User: How can an antibody grip a site that mixes opposite charges, polar amides and aromatic rings? My target is a helix-turn-helix domain-containing protein from Lactococcus.

Target: MKKENIVNANNRELQNFREYKNYSRYEMATKLEFSKSMYEKIELGFRNPSYNFLLKLKESFPDFDINLLFS

Starting Fv: VH: QVQLVESGPGLVQPSQSLSITCTVSGFSLSDYLVHWVRQSPGKGLEWLGVIDTDGYIKYNAAFISRLSITKDNSKSQVFFKMNSLQPNDTAVYYCDRDDSDRDTPDYWGQGTLVTVSA VL: DVLMTQSPLSLPVSLGDQASISCRSSQTLVVSYGIVYLEWYLQKPGQSPKLLIYKNSNRDYGVPDRFSGSGSGTDFTLKISRVEAEDLGVYYCFQYYFLPNTFGGGTKLEIK

Predicted starting complex, target first:
Amino acid sequence: MKKENIVNANNRELQNFREYKNYSRYEMATKLEFSKSMYEKIELGFRNPSYNFLLKLKESFPDFDINLLFS
Amino acid sequence: QVQLVESGPGLVQPSQSLSITCTVSGFSLSDYLVHWVRQSPGKGLEWLGVIDTDGYIKYNAAFISRLSITKDNSKSQVFFKMNSLQPNDTAVYYCDRDDSDRDTPDYWGQGTLVTVSA
Amino acid sequence: DVLMTQSPLSLPVSLGDQASISCRSSQTLVVSYGIVYLEWYLQKPGQSPKLLIYKNSNRDYGVPDRFSGSGSGTDFTLKISRVEAEDLGVYYCFQYYFLPNTFGGGTKLEIK
């Protein structure tokens, strides 16, 4: 089995923002035009956000500081 | 009824590999994450890793070189394999279910004792 | 790794006493928006750990309201307002903000 599915980080800042806005993961995924499953993996730190994910995040939530995902 | 049951070898010789199967019932592995934790008298509780619904894994870096977690959703089984065991790897090994609503393990198996000969 | 230090290691009590168990993290667990990824578990003799408190202050289903979690920054506390026999065992704190997730060393609540 390849180890490319291994993630090295817990980054809870996106989860904190979503909970602060009082959105479910489903609602958040819908606003970003991603599947719930993909959104969950990114939020929970199992997948790194893609460039397209970051663009959608910046467009949909300009009040979120995307730099928190890279701390 | 949610249940997780760990099945392991009991006794392992030094330098050999450990394989444990976690069999779940009452829920689907396509909906829940599974964590692995061990408990030993010398080190207490240690978090080892977690596997997500699609097989993505986070490992504790201290174990990543010798630990592999996999699963088969259709068999309701999660597989734990750790190589190069030494006596200080003697512990009770647990699998536990993680619920995405609360982001916390909520149901633990009863654990399986693994003893590595001195 | 984030070190979780619990005190006391052993807490002898009489039934009906208030009990207070401390957990201190080596790094702040309080980040944006005040959400704290800290849990408390109880492990009774011969049993696996059972979740009591998640996200610092939320009781798990079926956990009596005599249990409460609080704290911020690096200092967190589990309080039991009136200890009952079923509360005896070892309490663990657990942080899941930083990778790897880490447990405290445990506090044994026991009858004196």
């Amino acid at each position: 089995m390849k180890k490319e599915n291994i993630v090295n980080a817990n980054n809870r800042e996106l989860q904190n923002f979503r909970e602060y806005k009082n959105y479910s993961r489903y609602e958040m995924a819908t606003k970003l035009e991603f599947s719930k499953s993909m959104y969950e993996k990114i939020e929970l730190g199992f997948r790194n956000p893609s460039y397209n994910f970051l663009l959608k995040l910046k467009e949909s939530f300009p009040d979120f500081d995307i730099n928190l995902l890279f701390s | 009824q949610v249940q997780l049951v760990e099945s392991g070898p009991g006794l392992v010789q030094p330098s050999q590999s450990l394989s444990i199967t976690c069999t779940v019932s009452g829920f689907s592995l396509s909906d829940y994450l599974v964590h692995w934790v061990r408990q030993s008298p010398g080190k207490g509780l240690e978090w080892l890793g977690v596997i997500d619904t699609d097989g993505y894994i986070k490992y504790n870096a201290a174990f990543i070189s010798r630990l592999s977690i996999t699963k088969d959703n259709s068999k309701s089984q999660v597989f734990f394999k750790m190589n190069s065991l030494q006596p200080n790897d003697t512990a009770v090994y647990y699998c536990d279910r993680d619920d995405s609503d609360r982001d916390t393990p909520d149901y633990w198996g009863q654990g399986t004792l693994v003893t590595v000969s001195a | 790794d984030v070190l979780m230090t619990q005190s006391p290691l052993s807490l002898p009590v009489s039934l009906g006493d208030q009990a207070s168990i401390s957990c201190r993290s080596s790094q702040t667990l309080v980040v944006s928006y005040g959400i704290v990824y800290l849990e408390w578990y109880l492990q009774k003799p011969g049993q696996s750990p059972k979740l009591l408190i998640y996200k610092n202050s939320n009781r798990d289903y079926g956990v009596p309201d005599r249990f409460s979690g609080s704290g911020s920054g690096t200092d967190f506390t589990l309080k039991i307002s009136r200890v009952e026999a079923e509360d005896l065992g070892v309490y663990y704190c657990f942080q899941y903000y930083f990778l790897p997730n880490t447990f405290g060393g445990g506090t044994k609540l026991e009858i004196k």

Reply: It must cover nonpolar surface while finding partners for polar groups that lose their water. All structures and outcomes here are predicted rather than measured. Binder residues carry VH or VL and are numbered sequentially along each chain; all others are the target's.

User: Would you expect VL V31→A to destabilise the complex?

Reply: No, the complex is predicted to be stabilised. In CDR-L1, valine only grazes target E13 and N16, whereas alanine rests against N16, and VL Y33 reaches D65 and L68. A smaller side chain may let the loop settle closer. This mutant becomes the parent sequence.

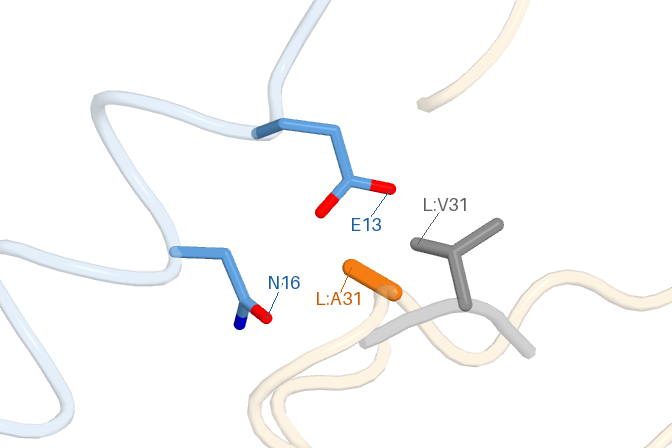
VL V31→A beside target E13 and N16, with the old side chain gray, the new orange and target residues blue. The close-ups each come from a single predicted structure, whose polar contacts are dashed; the discussion ignores those that don't recur across predictions.

User: What is your best estimate for VH K58→F + VL Y33→D?

Reply: It greatly weakens predicted binding. The parent's CDR-H2 lysine contacts target L44 and F46, while its CDR-L1 tyrosine lies against F17, Y20, F64 and L68. Aspartate probably suits that nonpolar patch poorly, but the mutant has no reliable pose and neither edit is isolated.

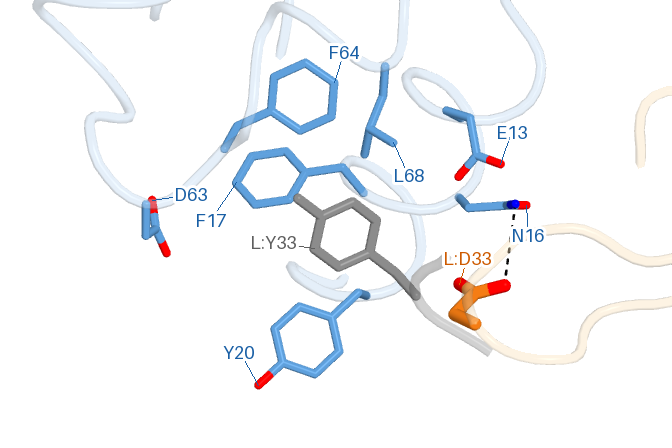
VL Y33→D near target F17, Y20, F64 and L68.

User: Is VL Y97→K a stronger binder than the parent sequence?

Reply: No, it is predicted to be weaker. This CDR-L3 tyrosine lies against target R12 and hydrogen-bonds to E13. Lysine only skims N10 and R12, perhaps repelled by the arginine, and several CDR-L1 contacts disappear.

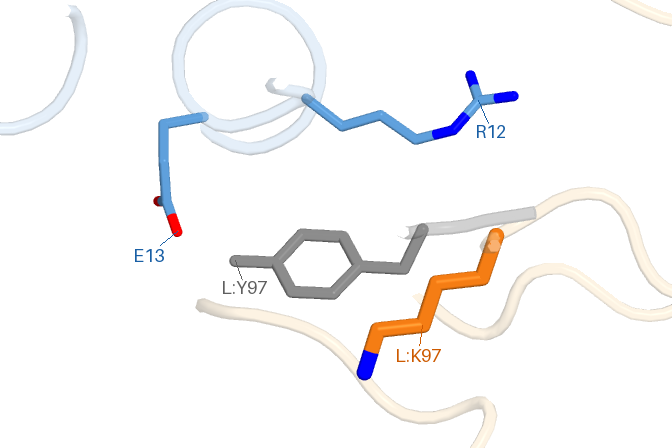
VL Y97→K beside target R12 and E13.

User: Does VH G55→D + VL Y37→D weaken or strengthen the grip?

Reply: It weakens the modelled grip. VL Y37 covers target R12, Q15 and N16 and hydrogen-bonds to E19. Aspartate bonds to N16 but brings like charge near E19, a plausible penalty. VH D55 scarcely reaches N5, and some F46 packing is lost, so either edit could contribute.

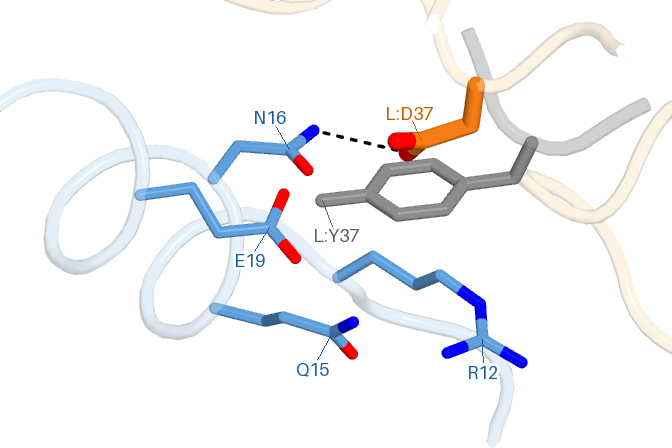
VL Y37→D near target R12, Q15, N16 and E19.

User: Should VH I57→T + VH K58→I go into affinity maturation?

Reply: Yes, the pair boosts predicted binding and joins the parent sequence. VH I58 gives up lysine's bond to the target L44 backbone and covers G45 as well as F46, which may suit its nonpolar side chain. VH 57 grazes F46 either way, while VH D52 gains a salt bridge to K41. Neither edit can take sole credit.

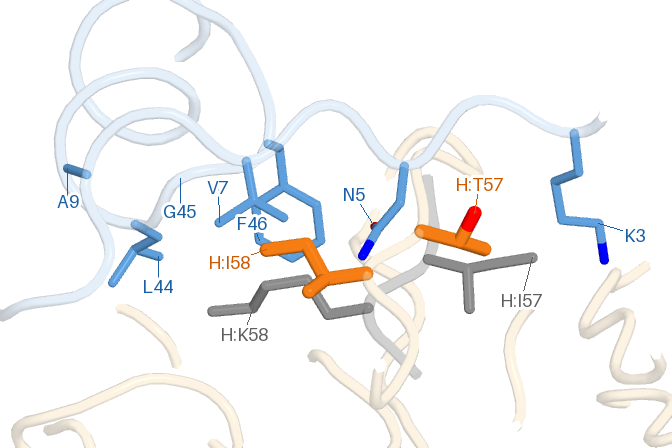
VH I57→T + VH K58→I near target L44, G45 and F46.

User: Would you expect VH L33→A + VL L99→F to destabilise the complex?

Reply: Yes, severe destabilisation is predicted. In CDR-H1, alanine loses leucine's contact with target F46. In CDR-L3, phenylalanine keeps the packing and backbone bond to N10, so uncovering F46 seems the likelier cause.

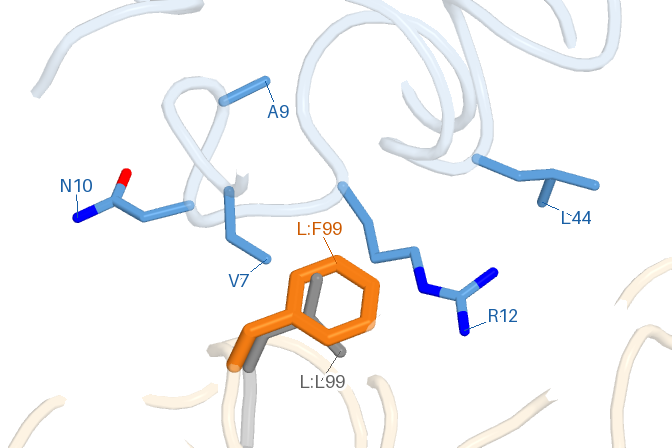
VL L99→F near target A9, N10 and R12.

User: Does VH S100→T strengthen, weaken or preserve binding?

Reply: It preserves it, by this prediction, and the parent sequence stays. Both residues bond to target R25 through the CDR-H3 backbone, so the extra methyl probably matters little.

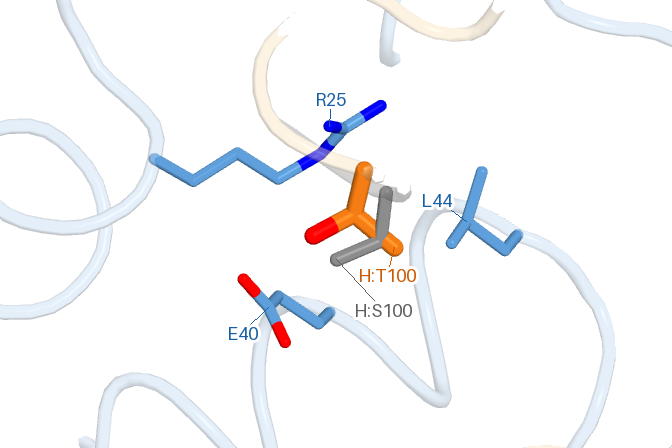
VH S100→T near target R25, E40 and L44.

User: Is VH D52→L + VH Y59→S a stronger binder than the parent sequence?

Reply: No, it is computed to be far weaker. Leucine cannot reproduce the aspartate's salt bridge to target K41, and serine lacks the ring that meets K3. Either loss could matter, though the mutant cannot be placed with confidence.

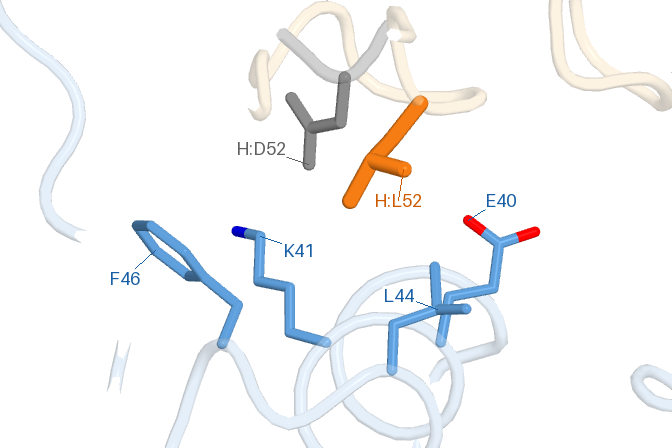
VH D52→L near target K41 and F46.

User: Does VL A31→S weaken or strengthen the grip?

Reply: It weakens the predicted grip. Serine keeps alanine's contact with target N16 and adds a hydrogen bond, while VL Y33 loses F64. These contacts do not clearly explain the decline.

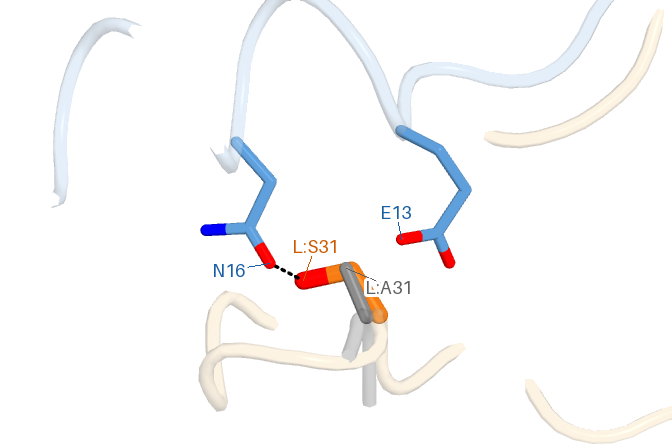
VL A31→S beside target E13 and N16.

User: Should VH L33→A + VL F98→P go into affinity maturation?

Reply: No, it badly undermines predicted binding. In the parent, the leucine touches target F46 and the phenylalanine touches N11; the mutant has no dependable pose. Proline may distort CDR-L3, although both mutants carrying VH A33 fare very poorly, which casts suspicion on alanine too.

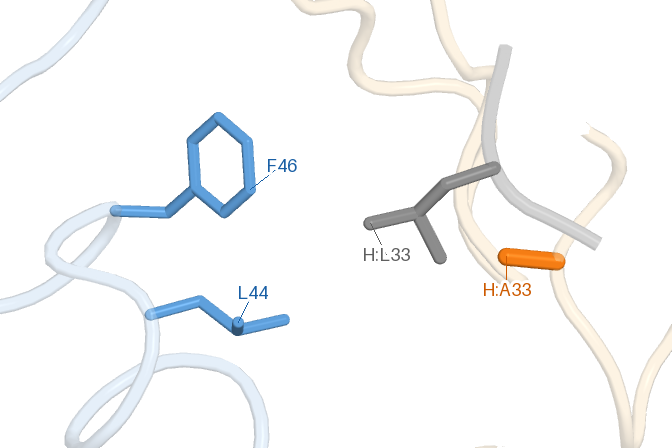
VH L33→A near target L44 and F46.

User: Would you expect VL S32→K to destabilise the complex?

Reply: No, predicted stability stays about the same, and the edit is not kept. Lysine retains the backbone bonds to target E13 and N16, trading serine's side-chain bond to E13 for contact with L68. Those changes may cancel.

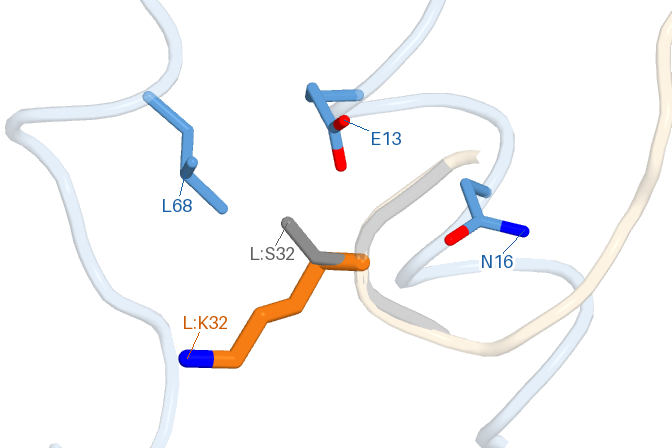
VL S32→K beside target E13, N16 and L68.

User: What is your best estimate for VH L33→M?

Reply: It preserves predicted binding, so leucine stays. Methionine still covers target F46 and also reaches L44, while some contacts elsewhere lapse. Another sizeable nonpolar side chain apparently serves equally well.

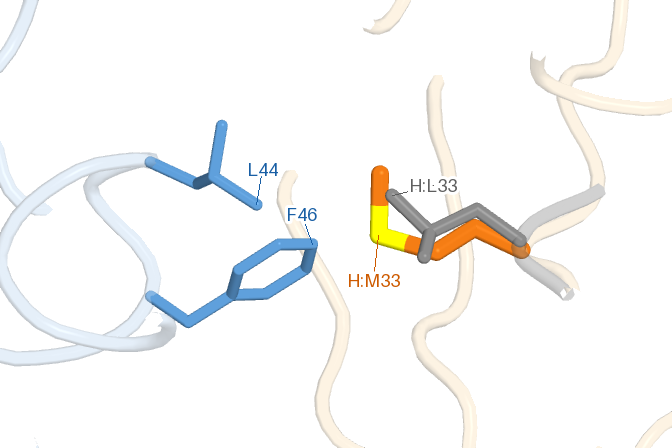
VH L33→M near target L44 and F46.

User: Is VH I58→K + VL I35→T a stronger binder than the parent sequence?

Reply: No, it is predicted to be equivalent and is not adopted. Lysine still covers target G45 and F46, adding bonds to the A9 and L44 backbones. Threonine swaps isoleucine's E19 contact for a bond to N16. In this combination, VH 58 apparently need not be nonpolar.

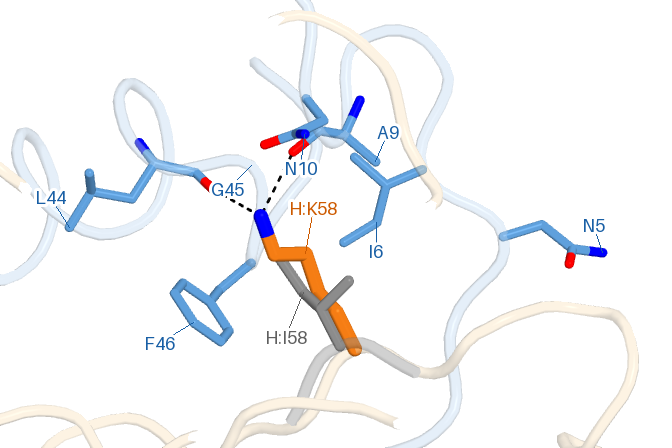
VH I58→K near target A9, L44, G45 and F46.

User: Does VL I35→V + VL Y97→E weaken or strengthen the grip?

Reply: It sharply weakens the modelled grip, leaving no trustworthy pose. Valine shortens the side chain that meets target E19. Glutamate removes a ring spanning N11, R12 and E13 and might repel E13, though its effect is not isolated.

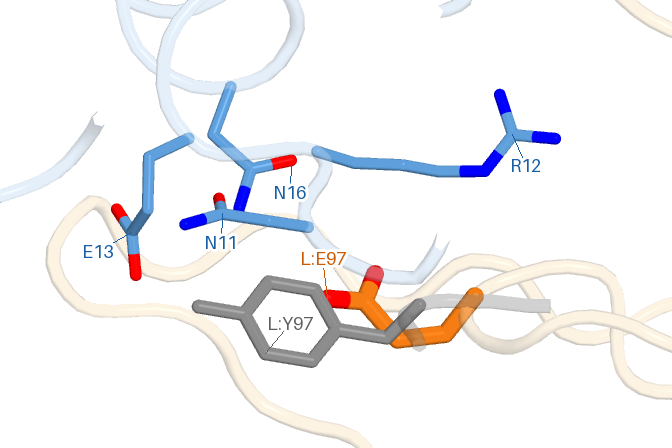
VL Y97→E beside target N11, R12 and E13.

User: Should VH Y56→T go into affinity maturation?

Reply: No, it undermines predicted binding. This CDR-H2 tyrosine spans target K41, F46 and R47. Threonine keeps F46 and hydrogen-bonds to K41 but loses R47, which may explain the drop.

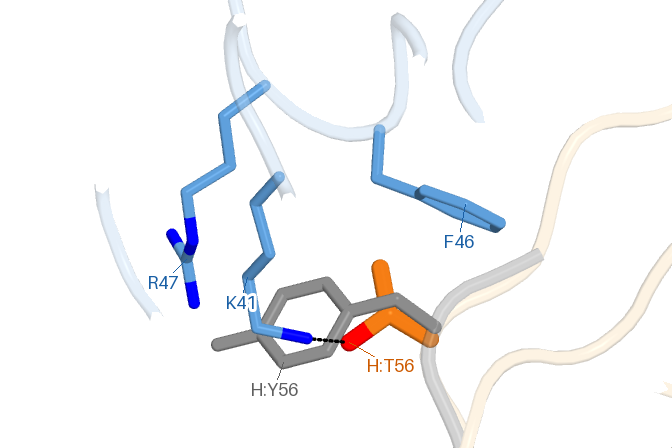
VH Y56→T beside target K41, F46 and R47.

User: Would you expect VH Y56→D + VL S32→T to destabilise the complex?

Reply: No, it is predicted to be stabilised, and both edits are kept. Aspartate still touches target F46 and replaces ring packing on K41 and R47 with salt bridges. VL T32 keeps serine's bonds to E13 and N16 and adds contact with L68. Both charge pairing and extra packing could help.

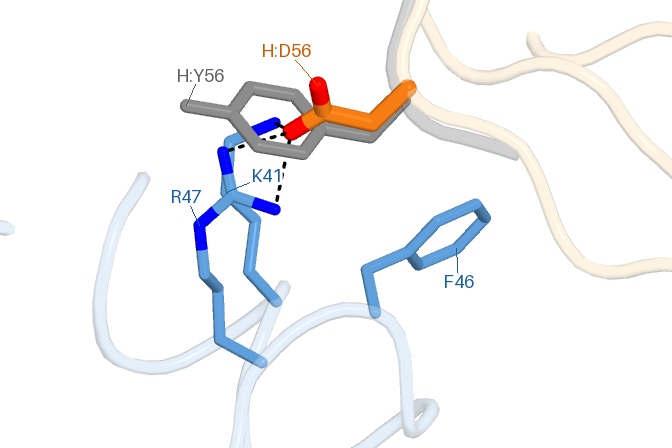
VH Y56→D beside target K41, F46 and R47.

User: Which design is best overall?

Reply: The one carrying VH Y56→D + VH I57→T + VH K58→I + VL V31→A + VL S32→T. Its predicted binding is far better than the starting design's, with moderate confidence in the interface.

Final sequence: VH: QVQLVESGPGLVQPSQSLSITCTVSGFSLSDYLVHWVRQSPGKGLEWLGVIDTDGDTIYNAAFISRLSITKDNSKSQVFFKMNSLQPNDTAVYYCDRDDSDRDTPDYWGQGTLVTVSA VL: DVLMTQSPLSLPVSLGDQASISCRSSQTLVATYGIVYLEWYLQKPGQSPKLLIYKNSNRDYGVPDRFSGSGSGTDFTLKISRVEAEDLGVYYCFQYYFLPNTFGGGTKLEIK

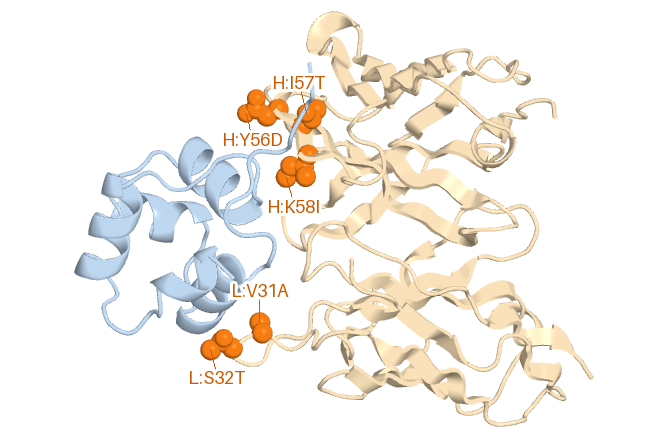
The final complex, with the target pale blue, the binder pale orange and changed side chains as orange spheres.

User: What does this target want from a binder?

Reply: The predictions favor nonpolar cover for target F46 from VH L33, VH V50 and VH I58, with methionine tolerated at VH 33. Beside that patch, they favor aspartates at VH 52, 54 and 56 facing target K41, the last also pairing with R47.

Along the target's N11 to Y20 stretch, they favor tyrosines at VL 33, 37 and 97, and alanine over valine or serine at VL 31. VL 32 and VH 100 bond through their backbones and seem more forgiving.

They disfavor charged replacements for those VL tyrosines, threonine at VH 56, alanine at VH 33 and leucine at VH 52. Of these warnings, only VL Y97→K and VH Y56→T rest on single edits; the others are inferred from pairs.